# Mutating a minibinder against a DUF4254 domain-containing protein from Micromonosporaceae

Target sequence: MPLRSVGDPPLIPNQQSGTPLPSSDLIISTFGGRPRVLPEVWTVPLHAASRLASHHREQWAAETISRDPAADDHVVAAAKRSIDRLNATRVALIGEIDSWVEQVIRPPGGAPLHTETIGSVVDRLAIAWVRWRRFSETAQLGPSEVDPSVALQQYTELTEAFDTLVLDIHEGRRRIPHWRTLKSYREPR

Starting binder: MNKDFIIVPFRDKNGDIMFHFFNADGDDFIIPSEEYRAVLEELYGDDLDLVEELLEQAREQIRKM

This is the structural model for those sequences.
């Protein structure tokens, strides 16, 4: 029996077949600052995610200094200038992830829209991770009013939600906004 | 220099394995695979478990390439 020859109708543009989004586990592996070997295909988003985590560690430190009633006024002022600079860097890093996602993901036009971009969700994950780590450090120094278990729960729920979002995008059940150039949707002040 | 590198193996145009090192501060460099162990020992020689871990991770990624 001869096989049917080439000439089939053009395939419907596929969902995502060549480049999956990285999982939360891969993204999180870049947050701790420990060296790792990672796949080439994810260089852009994972490098930007690592820089987001570094950014949020810096911002936490600067926020802590800015609120210290014992700190010299000069030190507090320097910390506040650092916070202003960090906010601009954060926007750029989110944009790098979103630009990469737009190049590799073609969501179906009929799928329900998710309210945030991938870069914005990665940013939230980095914030939650840094908060959890910092609360855990504080609790190790002695009894405190911070509760690392609540921070861990919030962080865990975000990782699970991220992986569900990634699956839904790849299965064509959800699409993400392309609002990178529309400031009214991305960086409310 | 921030030594917390992300390390990415790739093949150059000749098919040779290279390693791209980059960190959260924007520093980066590329080395041929023959230099990988020596560079890891220079960067992380105080932590031999890390050096061995990064060697194993590289072998696993190269196997998948």
């Amino acid at each position: 029996m001869p096989l049917r020859s080439v000439g089939d109708p053009p395939l419907i543009p596929n969902q995502q077949s060549g480049t999956p989004l990285p999982s939360s586990d891969l993204i999180i592996s870049t947050f701790g600052g420990r060296p790792r070997v990672l796949p080439e295909v994810w260089t852009v988003p994972l490098h930007a995610a690592s820089r987001l985590a570094s950014h949020h560690r810096e911002q936490w430190a600067a926020e802590t200094i800015s609120r210290d009633p014992a700190a010299d006024d000069h030190v507090v002022a320097a910390a506040k200038r650092s916070i202003d600079r960090l906010n601009a860097t954060r926007v750029a890093l989110i944009g790098e992830i979103d630009s990469w996602v737009e190049q590799v993901i073609r969501p179906p036009g009929g799928a329900p829209l998710h309210t945030e971009t991938i870069g914005s969700v990665v940013d939230r994950l980095a914030i939650a991770w840094v908060r959890w780590r910092r609360f855990s450090e504080t609790a190790q120094l002695g009894p405190s009013e911070v509760d690392p278990s609540v921070a861990l729960q919030q962080y865990t729920e975000l990782t699970e939600a991220f992986d569900t979002l990634v699956l839904d995008i790849h299965e064509g059940r959800r699409r993400i906004p392309h609002w990178r150039t529309l400031k009214s949707y991305r960086e409310p002040r | 220099m921030n030594k917390d590198f992300i390390i990415v193996p790739f093949r150059d145009k000749n098919g040779d394995i290279m390693f791209h090192f980059f960190n959260a501060d924007g520093d980066d460099f590329i080395i041929p695979s023959e230099e990988y162990r020596a560079v890891l020992e220079e960067l992380y020689g105080d932590d031999l478990d890390l050096v061995e871990e990064l060697l194993e991770q590289a072998r696993e990624q190269i196997r998948k390439m």

All structures and binding effects below were predicted from computer models of the interface, and none was measured.

## Round 1: I6P

With I6P in place, the binder was predicted to bind far worse than the starting design, which remained the template (the best design so far). Binder I6, in the first strand, had rested against target T30 and L38; the mutant could not be placed reliably. Proline lacks an amide hydrogen and restricts the backbone, so it probably disturbed the neighbouring F5 and I7, which paired with the target's strand.

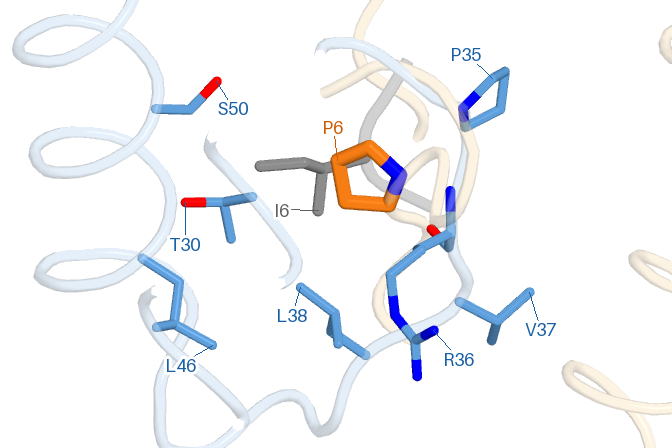
I6P laid onto the earlier pose near target T30, R36 and L38, with the old side chain gray, the new one orange and target residues blue. These views use one predicted model apiece and draw its polar contacts as dashes; a bond that most other predictions lack is treated as absent in the text.

## Round 2: A24S

Introducing A24S improved predicted binding, and this mutant became the template. In a binder loop, A24 had leaned on target R51, whereas S24 only grazed target S50, R51 and S54. Binder I6 also shifted from target T30 to H47. A small hydroxyl may suit this polar patch, but these contacts did not explain the gain.

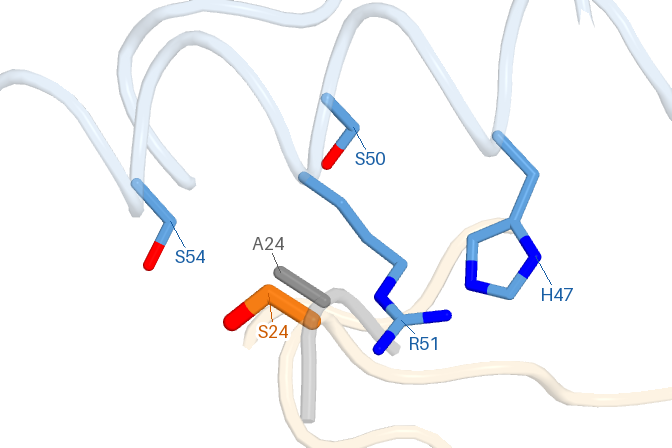
A24S beside target H47, S50, R51 and S54.

## Round 3: L50Y and Q61M

L50Y and Q61M together gave a binder modelled as about as tight as the template, so neither was kept. Both lay in the binder's second helix. Y50 retained leucine's contact with target R34 and P35 and added a hydrogen bond to the P35 backbone. M61 reached target L38 as well as V37 and P39. The salt bridge from binder E53 to target R34 disappeared, perhaps offsetting these additions.

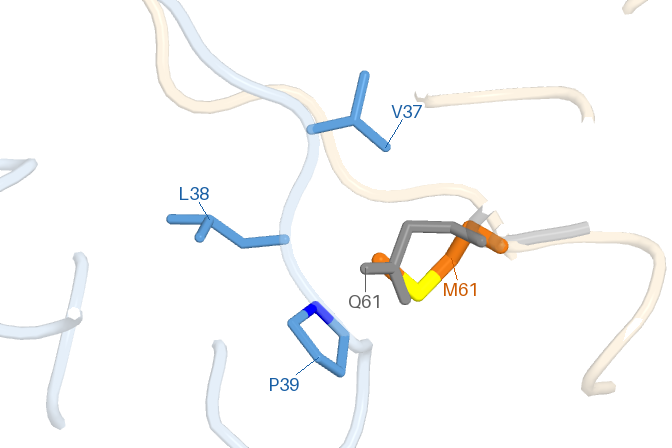
Q61M beside target V37, L38 and P39.

## Round 4: K3Y and L50R

The K3Y/L50R form was predicted to grip the target less tightly and was dropped. Binder position 3 only brushed target P35 with either side chain. At binder position 50, arginine still met P35 but lost leucine's contact with target R34. Repulsion between the arginines was a plausible cause, though L50R was not tested alone.

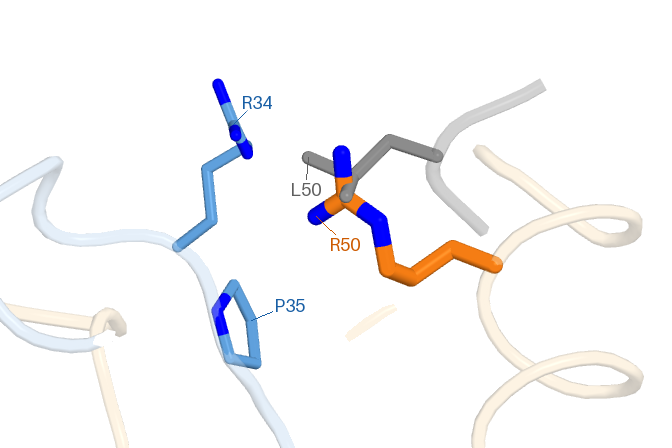
L50R beside target R34 and P35.

## Round 5: P9Y

Within the binder, P9Y decreased the computed affinity and was not retained. P9, in the first strand, had sat against target V37. Tyrosine gave up that contact and scarcely reached target L38 and E40, although binder F10 gained contact with E40. The compact proline ring seemed to fit V37 better than a long aromatic side chain.

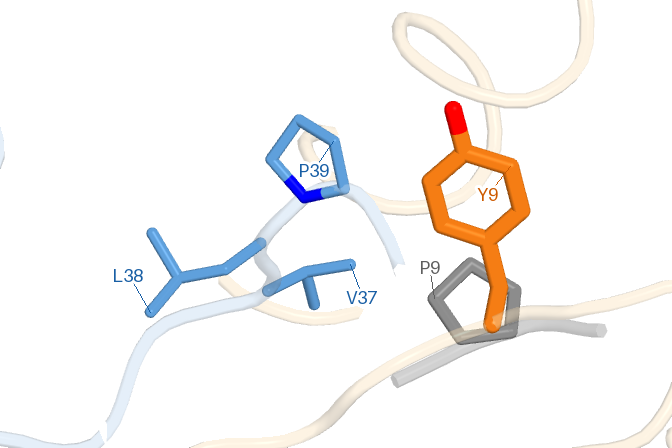
P9Y beside target V37, L38 and P39.

## Round 6: D4T

With D4T in place, the binder was expected to bind worse, so the template stood. Binder loop residue D4 had lain against target G33. Threonine kept this contact, hydrogen-bonded to the G33 backbone and touched target R34, while binder I6 moved from target H47 to T30. The added contacts did not account for the decline; losing a negative charge near target R34 may have mattered.

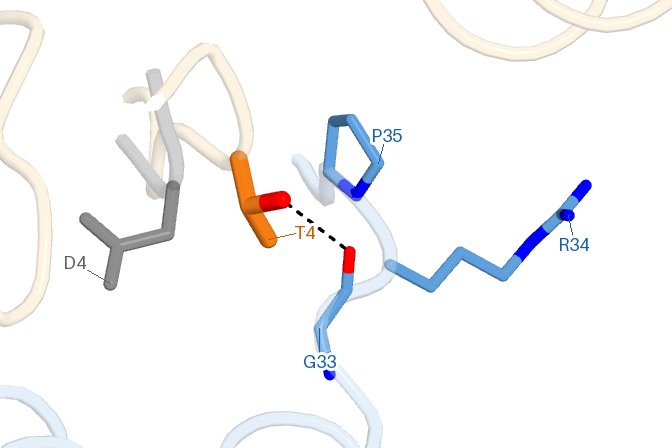
D4T beside target G33, R34 and P35.

## Round 7: I6Y and D47W

Introducing I6Y and D47W brought a steep decline in predicted binding, and both were discarded. Binder Y6 bonded to the target T30 backbone and lay against T30, R36 and L38, leaving H47. In a binder loop, W47 settled on target P35, where aspartate had only skimmed R34.

Elsewhere, binder Y44 lost target P35, N23 lost its backbone hydrogen bond to target H47, and F22 moved from target T43 to L38. The bulky rings apparently made their contacts at the expense of existing ones, but their effects could not be separated.

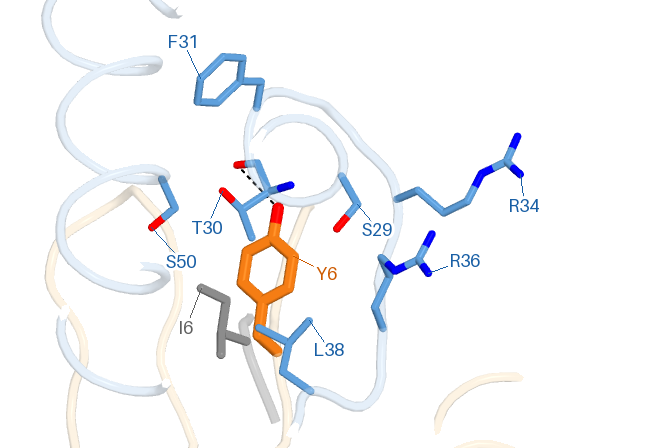
I6Y among target T30, R36, L38 and nearby residues.

## Round 8: Q61L

Q61L, evaluated alone, yielded a binder predicted to be about as tight as the template, which was left unchanged. Like methionine earlier, leucine near the end of the binder's second helix added target L38 to the V37 and P39 contacts. Glutamine's aliphatic stem may already have covered this nonpolar patch adequately.

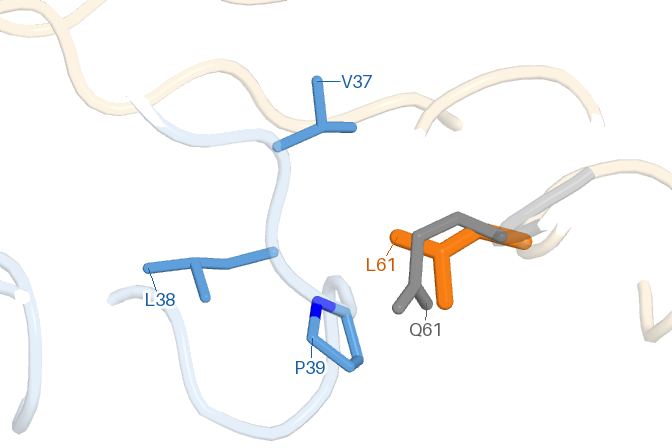
Q61L beside target V37, L38 and P39.

## Round 9: S24A and L54Y

The S24A/L54Y form had a far weaker modelled grip and was set aside. No dependable binding arrangement emerged. S24A undid the gain of round 2, but alanine had been compatible with binding in the starting model, which cast suspicion on L54Y. Binder L54, in the second helix, had fitted against target P35 and R36, where tyrosine may have been too large.

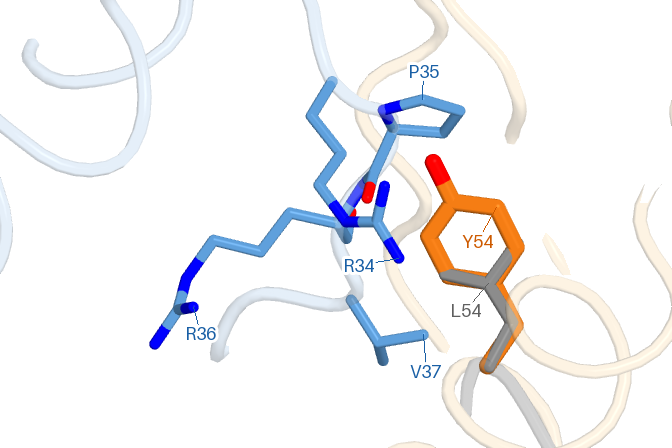
L54Y laid onto the earlier pose beside target R34, P35, R36 and V37.

## Round 10: K3N and I6T

Together, K3N and I6T increased the binder's predicted affinity, giving a new template. Binder N3, like lysine, hardly met target P35. Binder T6 touched target T30 and L38, where isoleucine had touched L38 and H47. Binder D4, F10 and F22 gained target G32, E40 and L46, respectively, while V8 and F22 left target T43 and N23 lost its backbone bond to target H47.

Threonine is β-branched and strand-friendly like isoleucine, but smaller, and may have let the binder settle differently. Neither mutation was isolated, so the credit belonged to the pair.

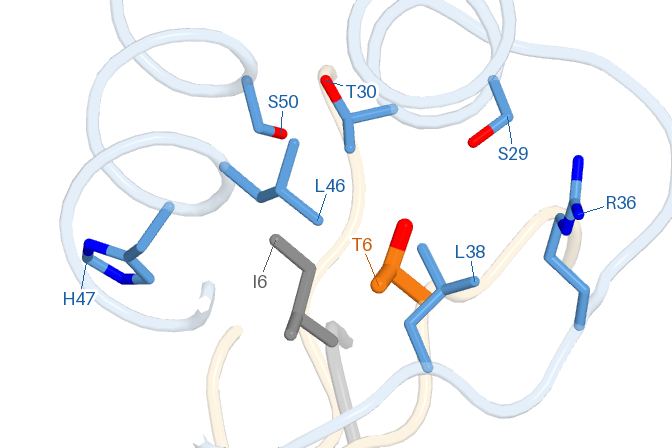
I6T among target T30, L38, H47 and nearby residues.

## Round 11: Q57E

With Q57E in place, predicted binding was about the same, and the template was kept. In the binder's second helix, glutamate reproduced both glutamine's contact with target V37 and its hydrogen bond to that residue's backbone. The similar shapes of the side chains probably mattered more than their charge.

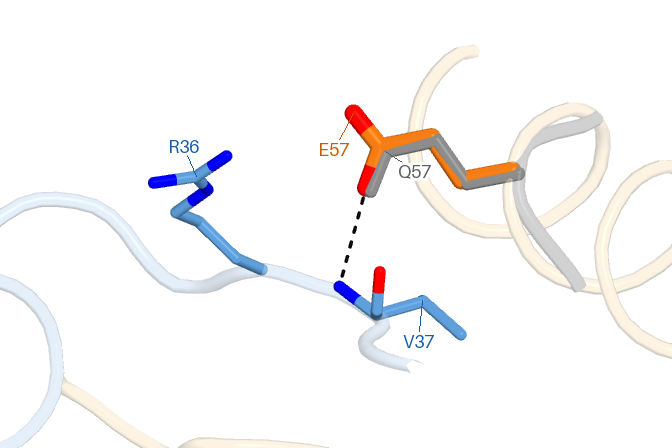
Q57E beside target R36 and V37.

## Round 12: M18E

Introducing M18E produced no real shift in computed binding, so it was not adopted. Neither side chain at this position in the binder's second strand made lasting contact with the target. Binder D28 came to rest on target H47, T6 left target T30, and S24 lost hydrogen bonds that it made in the template to the target F31 backbone and R57. These rearrangements had no evident net cost.

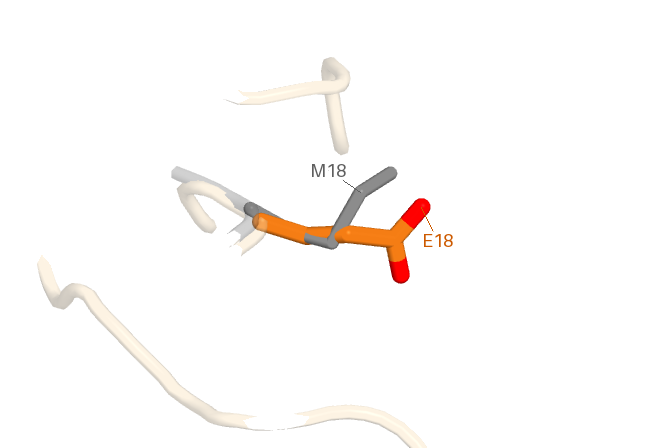
M18E, with no target residue close enough to be drawn.

## Round 13: I7L and D28A

I7L with D28A gave a binder predicted to be far looser than the template, and neither was carried forward. The model found no convincing placement. Binder I7 had paired backbone to backbone with target R36 and L38 while its side chain covered V37. D28, in the binder's third strand, had hydrogen-bonded to target H47. Leucine favors strands less than isoleucine and alanine cannot make that side-chain bond, so either could have contributed.

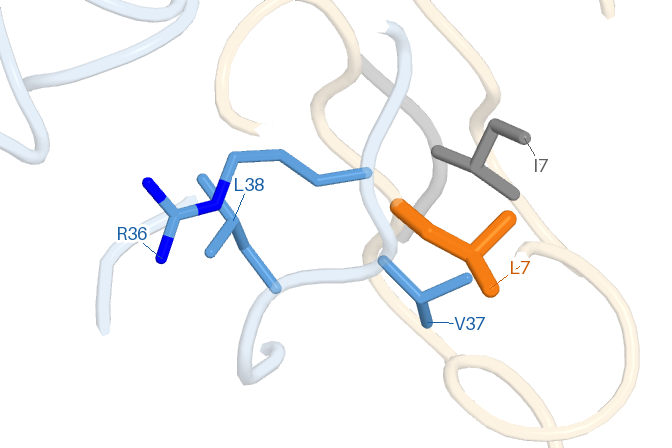
I7L laid onto the earlier pose beside target R36, V37 and L38.

## Round 14: F10L and D47Q

The F10L/D47Q form was computed to hold the target less tightly and was rejected. In the binder's first strand, L10 still lay against target E40, though leucine offers less surface than phenylalanine. Binder Q47 lost aspartate's faint contact with target R34, along with the charge that could attract it. Either small loss might have explained the result.

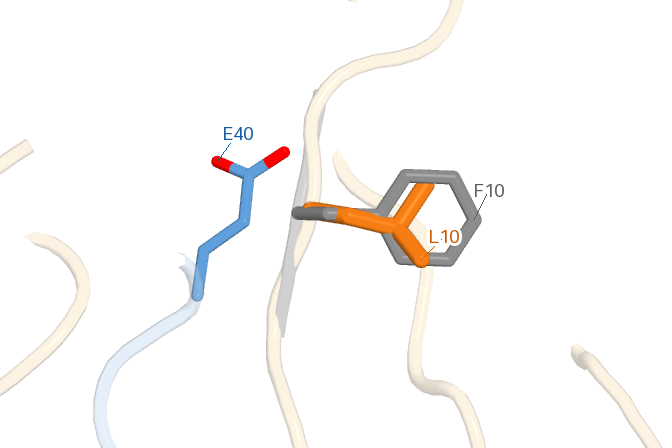
F10L beside target E40.

## Round 15: Q57N

Within the binder, Q57N left the predicted affinity about level, and the template stayed. The shorter asparagine still touched target V37 but no longer bonded to its backbone. Hydrogen bonds from binder S24 to target F31 and R57, and from binder D28 to target H47, also vanished. This suggested that these bonds were dispensable and, in hindsight, pointed toward I7L in round 13.

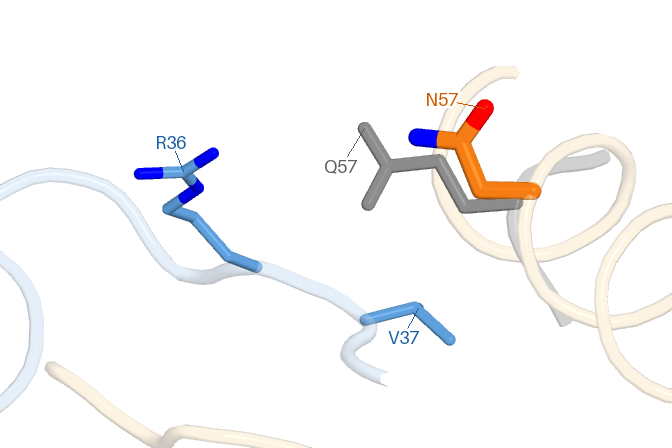
Q57N beside target R36 and V37.

## Round 16: E53L and Q61A

With E53L and Q61A in place, the binder was predicted to bind worse, and both were dropped. Binder L53 could not replace glutamate's salt bridge to target R34 and made no consistent contact. Binder A61 only grazed target V37, where glutamine had spanned V37, L38 and P39. The second helix thus lost both a charge pair and nonpolar coverage, and either could have been responsible.

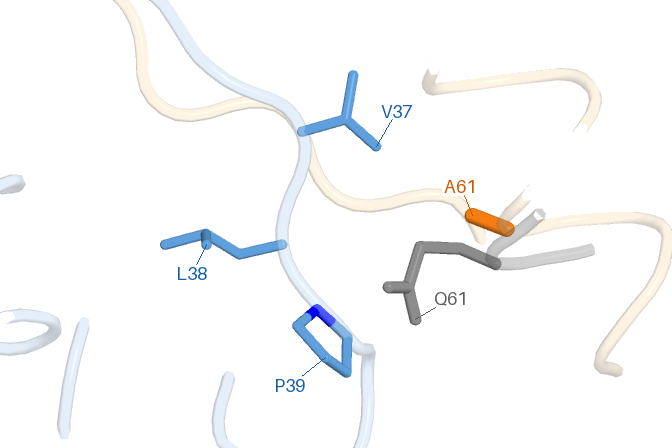
Q61A beside target V37, L38 and P39.

## Round 17: D47E and E53W

Introducing D47E and E53W caused a large fall in predicted binding, leaving the template in place. The complex could not be modelled with confidence. Binder D47 had only skimmed target R34, and glutamate preserved its charge. E53W seemed the likelier cause, since it replaced the binder's salt-bridge partner for R34 with a bulky ring, but it was not tested separately.

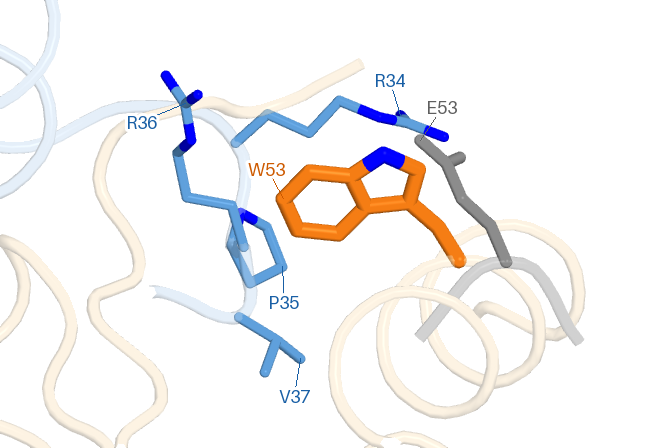
E53W laid onto the earlier pose beside target R34, P35, R36 and V37.

## Round 18: F22Y

F22Y gave a binder modelled as looser than the template and was not kept. F22, in the binder's second strand, had nestled against target L46, H47 and S50 on a helix. Tyrosine lay on T43 and H47 instead. Binder N23 and S24 gained backbone bonds to target H47 and R51, but D4 left target G32, T6 left T30, and S24 lost its bond to the F31 backbone. The added hydroxyl probably fitted poorly near L46 and shifted the binder.

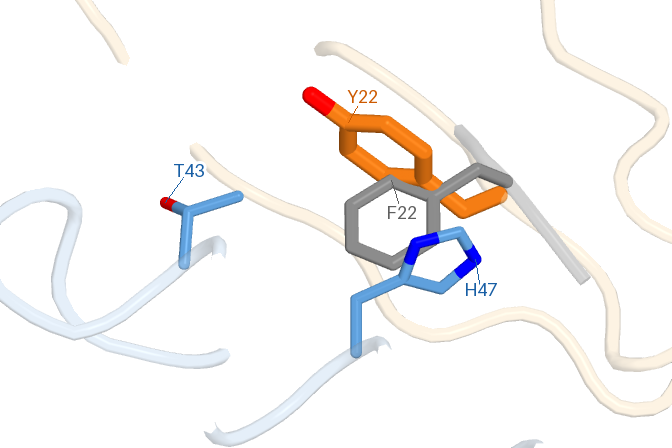
F22Y beside target T43 and H47, with the old binder laid onto the new pose.

## What the predictions favor

The best design was the round 10 template, carrying K3N, I6T and A24S. It was predicted to bind better than the start, with a confidently modelled interface.

Final binder: MNNDFTIVPFRDKNGDIMFHFFNSDGDDFIIPSEEYRAVLEELYGDDLDLVEELLEQAREQIRKM

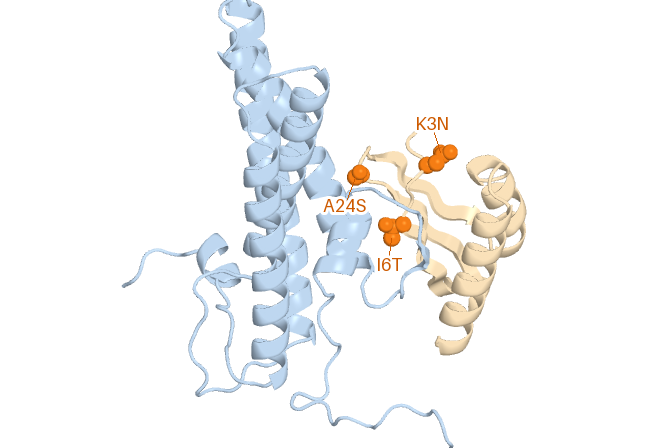
The final complex, with the target pale blue, the binder pale orange and side chains that differ from the start as orange spheres.

The predictions favored intact backbone pairing of binder F5 and I7 with target R36 and L38. Along that binder strand, they preferred β-branched residues at 6 and 7 (threonine at 6, introduced with N3), proline at 9 against target V37, and probably phenylalanine at 10 against E40. Aspartate was preferred to threonine at binder position 4.

Against the target's helical face, they favored phenylalanine at binder position 22 and serine at 24. In the final model, S24 hydrogen-bonded to target F31, S50 and R57, and binder D25 formed a salt bridge with that arginine.

Around target R34 and P35, the best model kept leucines at binder positions 50 and 54 and an acid at 53. Position 57 tolerated glutamine, glutamate or asparagine, and 61 accepted glutamine, leucine or methionine, all long enough to reach target P39.

The predictions argued against proline at binder position 6 and tyrosine at 9 or 22. On the weaker evidence of paired mutations, they also disfavored large aromatics at 6, 47, 53 and 54, leucine at 7, arginine at 50 and alanine at 61. Extra contacts alone often failed to improve predicted binding.